Q: The target is an antibiotic biosynthesis monooxygenase from Hyphomicrobiales.

Target sequence: MIYLVATLKIKPGSLPAINEAVADCIAGTRNEPGNISYDLFQSTTDEDTIVFVERWEDQAAIDNHFVEPHFLAWREAGSKFFLDRTIEIIEPANVKTL

Starting nanobody: EVQLVESGGGLVQPGGSLTLSCAASGFTISDDIMAWYRQAPGKKRELVAYITGSGGTRYMKSVKGRFTISRDNAKNSVYLQMNSLRAEDTAVYYCAALSWSHFGVYWGQGTLVTVSS

Folding the sequences together gives this model.
């Protein structure tokens, strides 16, 4: 199981447009083989920071996600609102649920 | 300026072969996911094949075993070898880069492939 954390800095005031643009990507991604979860959050202390927290079965599932039509549409529609983006692909040594 | 320039399209008979090339300038493709898409008249653009920075590949079902995607990072280029071409392969073929240094997608202008007697 792999975690993907994408942290984006967005233009002030753009979240409503981003939420509209990303809706199909979120729905489509949750139906992809190998997607375990796909969630978008806004920071409660910085309204211009949003974070995707994603769980994938393996790297092949992530690679396929990056070429899906719903992801490409989101990437093109959302790109005009992004000021910065960091993507971390995390292969955990252990996961313990408390 | 970032550019992707496709070449190698043309008219070919059923059962024939073509090699498409995509040359990138203004960025280095070595870490990027590179892909070929195609669009036939009146149809949605569809993924044909992709290749990752590490060389992993995937093909749509209808082209698997007939088409081969490859990259040459020294030439900053991506290729699509198309064998056993069929009439349904007729489309404009587009090279795309999912560059990690760009928030969107880089697209070439496309090259026409026509498979006809």
């Amino acid at each position: 199981m792999i975690y993907l954390v994408a942290t984006l800095k967005i233009k002030p005031g753009s979240l409503p447009a981003i939420n509209e643009a990303v809706a199909d990507c979120i729905a489509g991604t949750r139906n992809e083989p190998g997607n375990i979860s796909y969630d978008l959050f806004q920071s409660t202390t910085d309204e211009d920071t949003i974070v995707f927290v994603e769980r994938w079965e393996d790297q092949a599932a992530i690679d396929n996600h990056f070429v899906e039509p719903h992801f490409l549409a989101w990437r093109e529609a959302g790109s005009k609102f992004f000021l910065d983006r960091t993507i971390e692909i995390i292969e955990p040594a252990n996961v313990k649920t408390l | 300026e970032v550019q992707l320039v496709e070449s190698g399209g043309g008219l070919v008979q059923p059962g024939g072969s073509l090699t498409l090339s995509c040359a990138a300038s203004g960025f280095t493709i070595s870490d990027d996911i590179m892909a070929w898409y195609r669009q036939a008249p009146g149809k949605k653009r569809e993924l044909v094949a992709y290749i990752t920075g590490s060389g992993g590949t995937r093909y749509m079902k209808s082209v698997k075993g007939r088409f081969t995607i490859s990259r040459d990072n020294a030439k900053n280029s991506v290729y699509l070898q198309m064998n056993s071409l069929r009439a349904e392969d007729t489309a404009v073929y587009y090279c795309a880069a999912l560059s990690w240094s760009h928030f969107g997608v880089y697209w070439g202008q496309g090259t026409l492939v026509t498979v006809s007697s």

A: Every structure and outcome here is a computed prediction; nothing has been measured.

Q: Numbering each chain sequentially, the first mutant changes the binder's CDR3: W to Y at position 100, H to R at 102 and G to E at 104. W100 rests against the target's F66 and I87; the other two backbones hydrogen-bond to its R75, and H102's also to R85. What happens to binding?

A: It is predicted to improve greatly, making this the incumbent. Y100 contacts the target's I62 and F66 and hydrogen-bonds to D63. R102 keeps only the R75 bond, and E104 has no stable contact. Tyrosine may suit this partly oily, partly acidic patch, but no single mutation can take the credit.

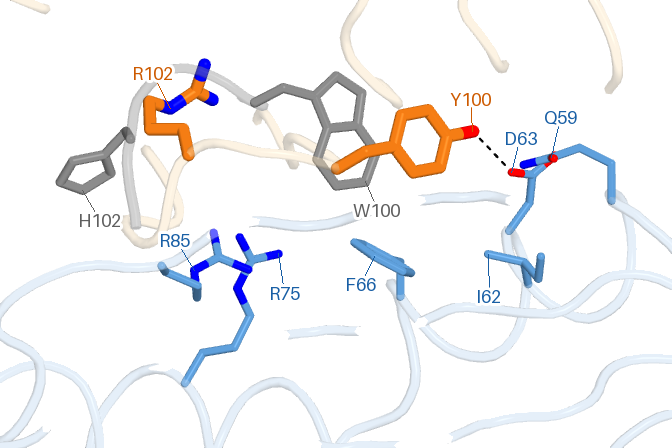
W100Y and H102R near target D63, F66, R75 and R85, with old side chains gray, new ones orange and target residues blue. Dashes in these pictures mark polar contacts in a single prediction; the description keeps to bonds found in a majority of the models.

Q: Next come R to K at position 58, R to H at 102 and E to D at 104. R58 touches and hydrogen-bonds to target N64, R102 bonds to target R75, and E104 is free. Which way does binding go?

A: Downward, in the prediction. K58 keeps the bond but loses the packing, H102 adds a backbone bond to target R85, and D104 grazes target R75 and S79. Their effects cannot be separated.

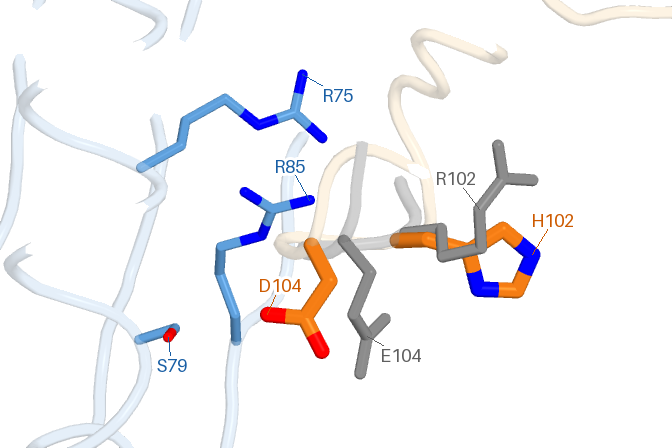
R102H and E104D beside target R75, S79 and R85.

Q: Take Y to W at position 100, R to W at 102 and F to Y at 103. On the target, Y100 meets I62, D63 and F66, R102 meets R75, and F103 meets R75, F82 and R85. Verdict?

A: Strongly detrimental, as modelled. W100 reaches target I89 but loses the D63 bond, W102 leans on target R85, and Y103 shifts to target F71, R75 and I87. The bulkier rings together may reseat the loop.

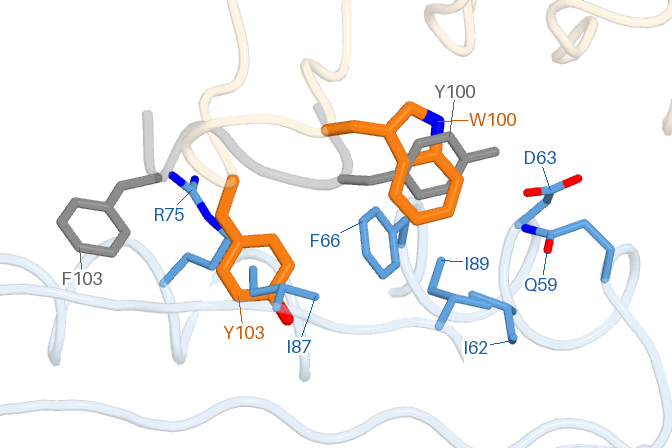
F103Y and Y100W among target D63, F66, R75, I87 and I89.

Q: Binder L98 sits against target L72. Is binding better after L to I at position 98?

A: Predicted better, yes, and this becomes the incumbent. I98 spans target F66, V67 and L72, although binder I33 leaves F66. Branching nearer the backbone probably fits this hydrophobic patch better.

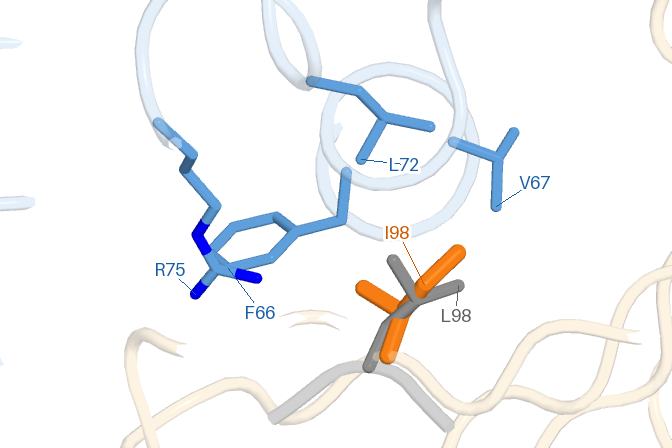
L98I beside target F66, V67 and L72.

Q: Briefly, R to H at position 102 alone, where the backbone bonds to target R75?

A: It impairs predicted binding. H102 adds a backbone bond to target R85, while binder Y100 loses its packing against target D63. The cause is uncertain, but an extra hydrogen bond guarantees nothing.

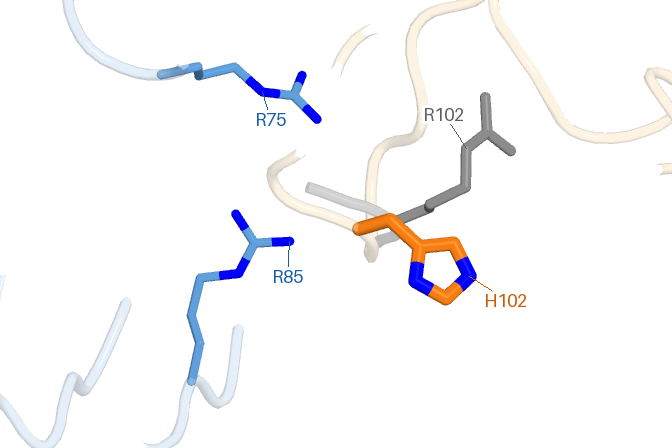
R102H with target R75 and R85.

Q: Now I to V at position 98, S to Y at 99 and Y to L at 100. I98 covers the hydrophobic patch, S99's backbone bonds to target R75, and Y100 engages target D63 and F66. Where do these push binding?

A: Far downward, by prediction. V98 loses target V67, Y99 keeps its bond, and L100 trades D63 for target I87, I89 and R85. Losing tyrosine's polar contact may contribute.

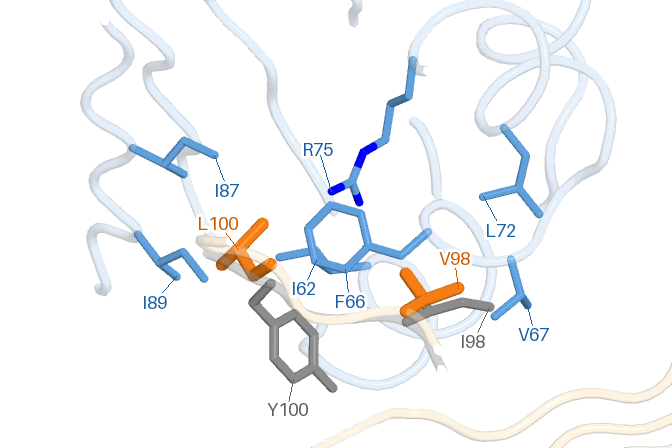
Y100L and I98V near target F66, V67, L72 and I87.

Q: In CDR2, T to S at position 52 and G to S at 53 accompany CDR3's R to H at 102. T52 touches target D63, G53 has no regular partner, and R102 bonds to target R75. Your verdict?

A: Computed to be detrimental. S52 only brushes D63, S53 stays free, and H102 again adds target R85. Histidine alone is already unfavorable, so the serines' role is unclear.

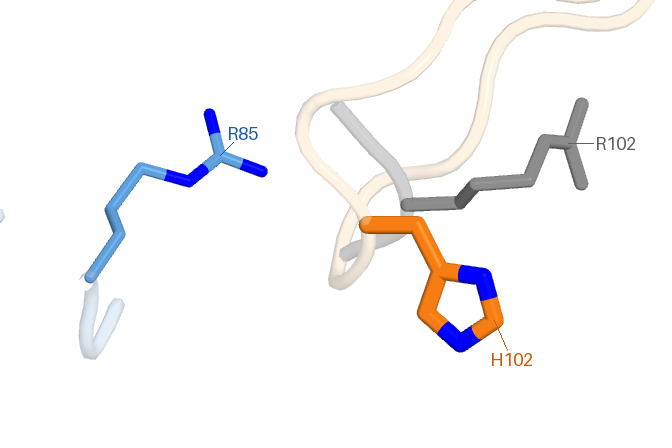
R102H next to target R85.

Q: Consider I to M at position 98, Y to S at 100 and V to L at 105. The old residues touch, respectively, the target's hydrophobic patch, its D63 and F66, and its R75. Better or not?

A: Not; the prediction is far worse. M98 retains only target V67, S100 has no lasting contact, and L105 lies against target L72 and E76. Thinner packing at 98 and 100 is a plausible cause.

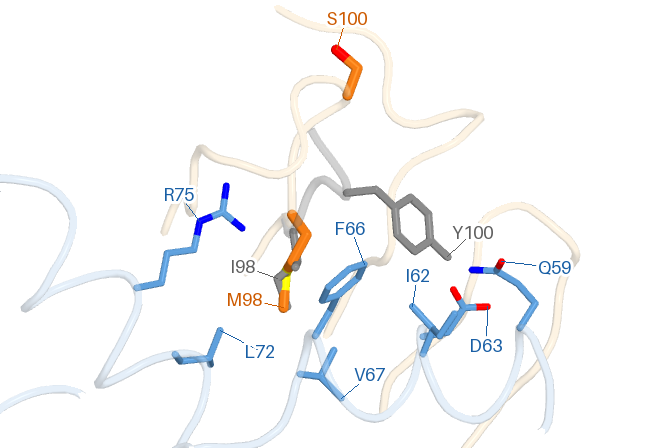
I98M and Y100S facing target D63, F66, V67 and L72.

Q: What does I to V at position 98 do alone, against target F66, V67 and L72?

A: It has essentially no predicted effect, so isoleucine stays. V98 gives up V67, which binder I33 picks up, perhaps compensating. That suggests the earlier valine-containing mutant suffers mainly through positions 99 or 100.

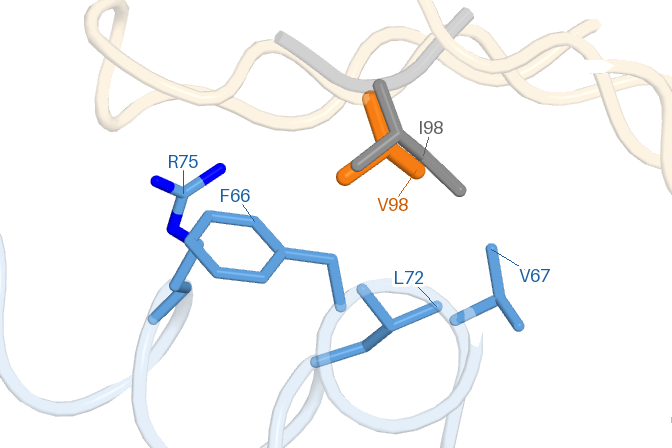
I98V against target F66, V67 and L72.

Q: S99 bonds through its backbone to target R75. In which direction does S to D at position 99 push binding?

A: Downward, as computed. The bond persists, but no salt bridge to R75 appears. Binder R58 and Y100 lose packing against target N64 and D63, possibly outweighing a new bond from binder W107 to target E76.

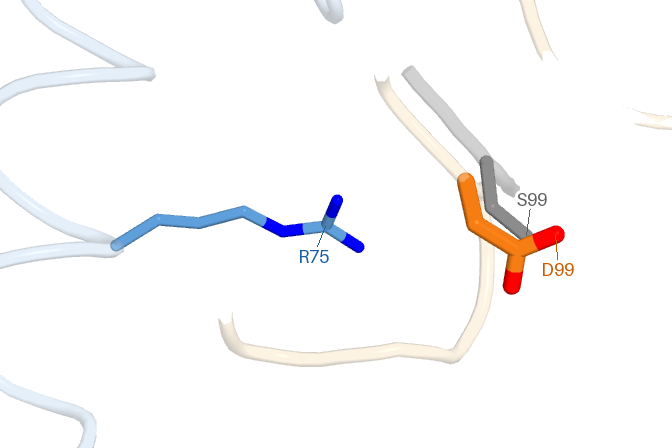
S99D beside target R75.

Q: Y100 hydrogen-bonds to target D63 and presses against it and F66. Verdict on Y to F at position 100?

A: Detrimental, in the model. F100 touches target I62 and F66 and gains a backbone bond to R85, but loses D63. Only the hydroxyl is removed, so its hydrogen bond likely matters.

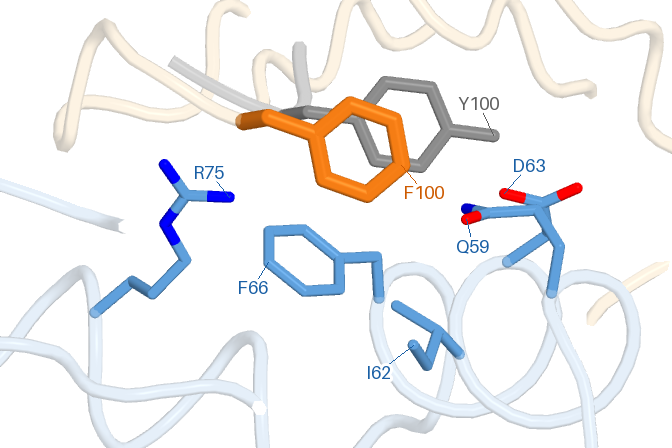
Y100F near target I62, D63 and F66.

Q: V105 rests on target R75. Is binding better after V to T at position 105?

A: Better, the prediction says, and this is the new incumbent. T105 merely skims target L72. The contacts don't explain the gain; a polar residue may suit the interface's edge.

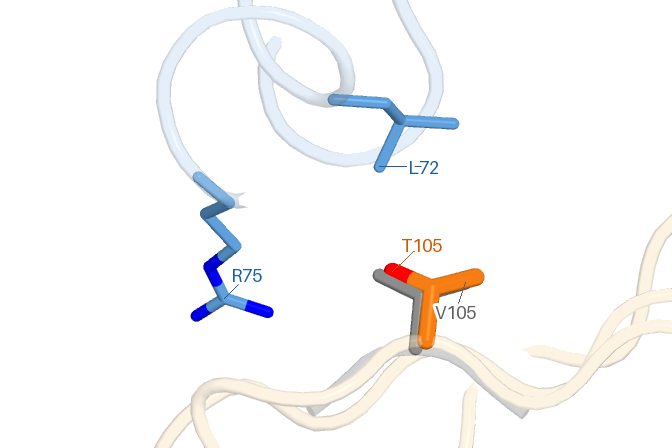
V105T with target L72 and R75.

Q: In CDR1, I33 touches target D63. What does I to R at position 33 do to binding?

A: It is expected to impair it severely. The complex is too uncertain to read contacts from. Arginine may be too long to fit, despite the nearby opposite charge.

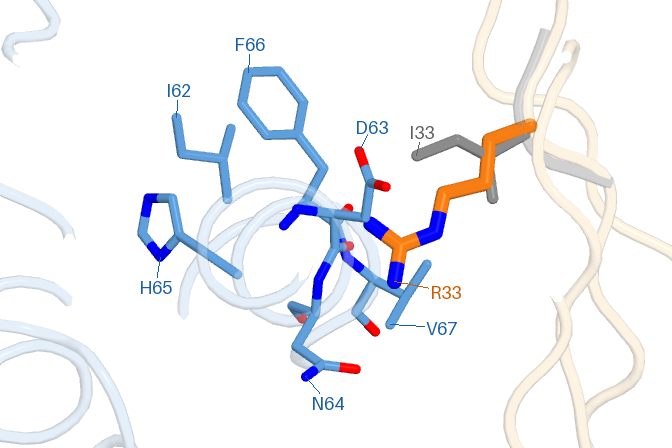
I33R overlaid on the incumbent's pose, near target D63, N64 and F66.

Q: F103 lies against target S79, F82 and R85. Where does F to Q at position 103 move binding?

A: Predicted binding stays about put, and the incumbent stands. Q103 keeps those contacts, touches target R75, and hydrogen-bonds to R75's backbone and to R85. Polar contacts may offset the missing ring.

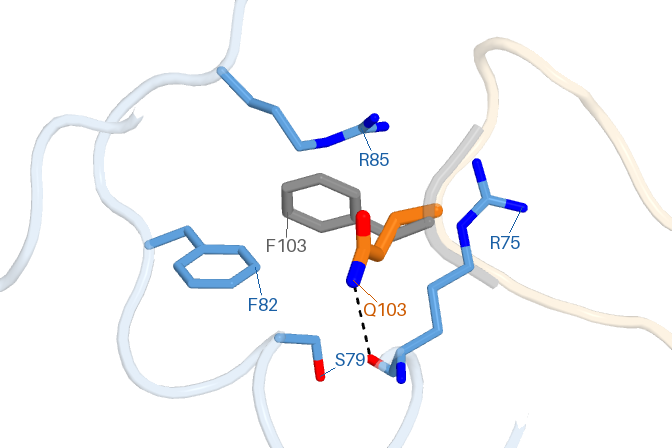
F103Q among target R75, S79, F82 and R85.

Q: And the verdict on I to A at position 98, replacing the side chain against target F66, V67 and L72?

A: Predicted to be detrimental. Alanine scarcely reaches them, and binder Y50 loses its bond to target N64. A methyl group seems too small for the patch.

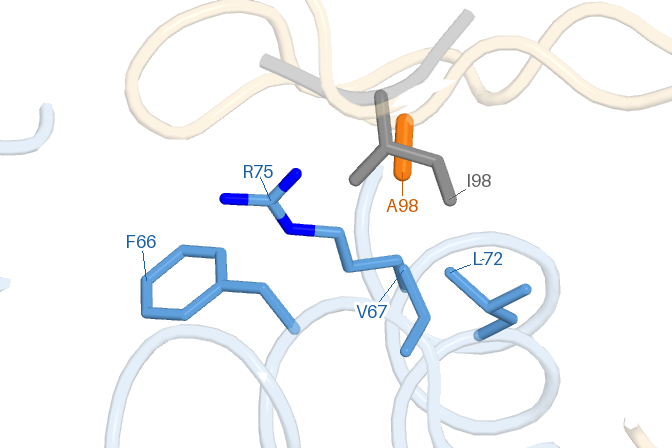
I98A opposite target F66, V67 and L72.

Q: Is binding better with F to T at position 103, where the ring meets target S79, F82 and R85?

A: Not better; it is modelled as about unchanged, so phenylalanine stays. T103 loses F82 but adds packing and a backbone bond to target R75. The ring again looks dispensable.

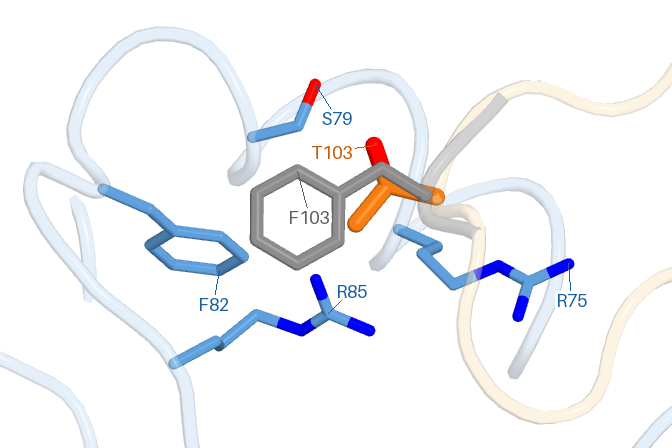
F103T near target R75, S79, F82 and R85.

Q: G55 in CDR2 has no consistent target contact. Briefly, G to S at position 55?

A: No appreciable predicted effect, presumably because serine also stays clear of the target. Glycine is kept.

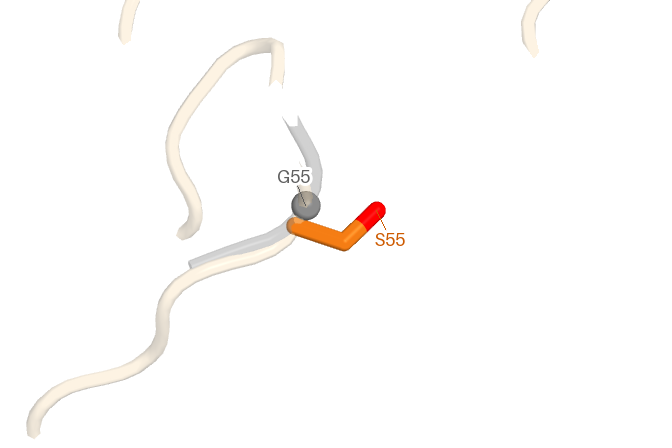
G55S, with no target residue near enough to draw.

Q: Which design is best overall?

A: The incumbent, carrying L98I, W100Y, H102R, G104E and V105T. It is predicted to bind far better than the start, with a confidently modelled interface.

Its sequence: EVQLVESGGGLVQPGGSLTLSCAASGFTISDDIMAWYRQAPGKKRELVAYITGSGGTRYMKSVKGRFTISRDNAKNSVYLQMNSLRAEDTAVYYCAAISYSRFETYWGQGTLVTVSS

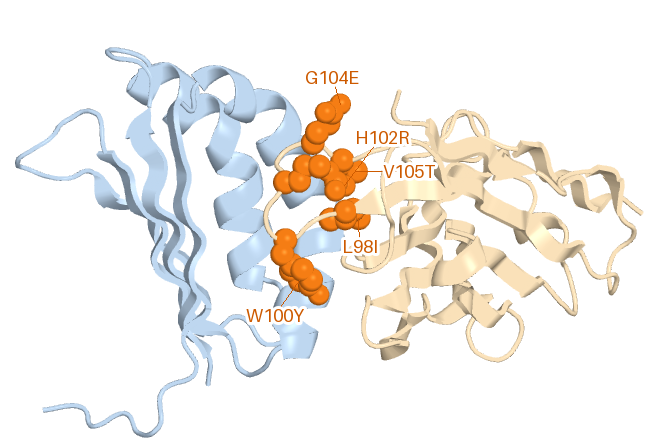
The final complex, target pale blue and binder pale orange, with side chains changed from the start as orange spheres.

Q: What does this target want from a binder?

A: The predictions favor a beta-branched hydrophobic residue, isoleucine or valine, at binder position 98, facing target F66, V67 and L72. At 100 they favor tyrosine, with its ring on target F66 and its hydroxyl available to D63. Arginine beats histidine at 102 and threonine beats valine at 105, for less evident reasons, while 103 accepts phenylalanine, glutamine or threonine.

Around these, the CDR3 backbone bonds to target R75 and R85, and binder I33, Y37, L47, Y50, T52 and W107 cover the helical surface from target D63 to L72. The predictions argue against alanine at 98, aspartate at 99, removing the hydroxyl at 100 and, especially, arginine at 33.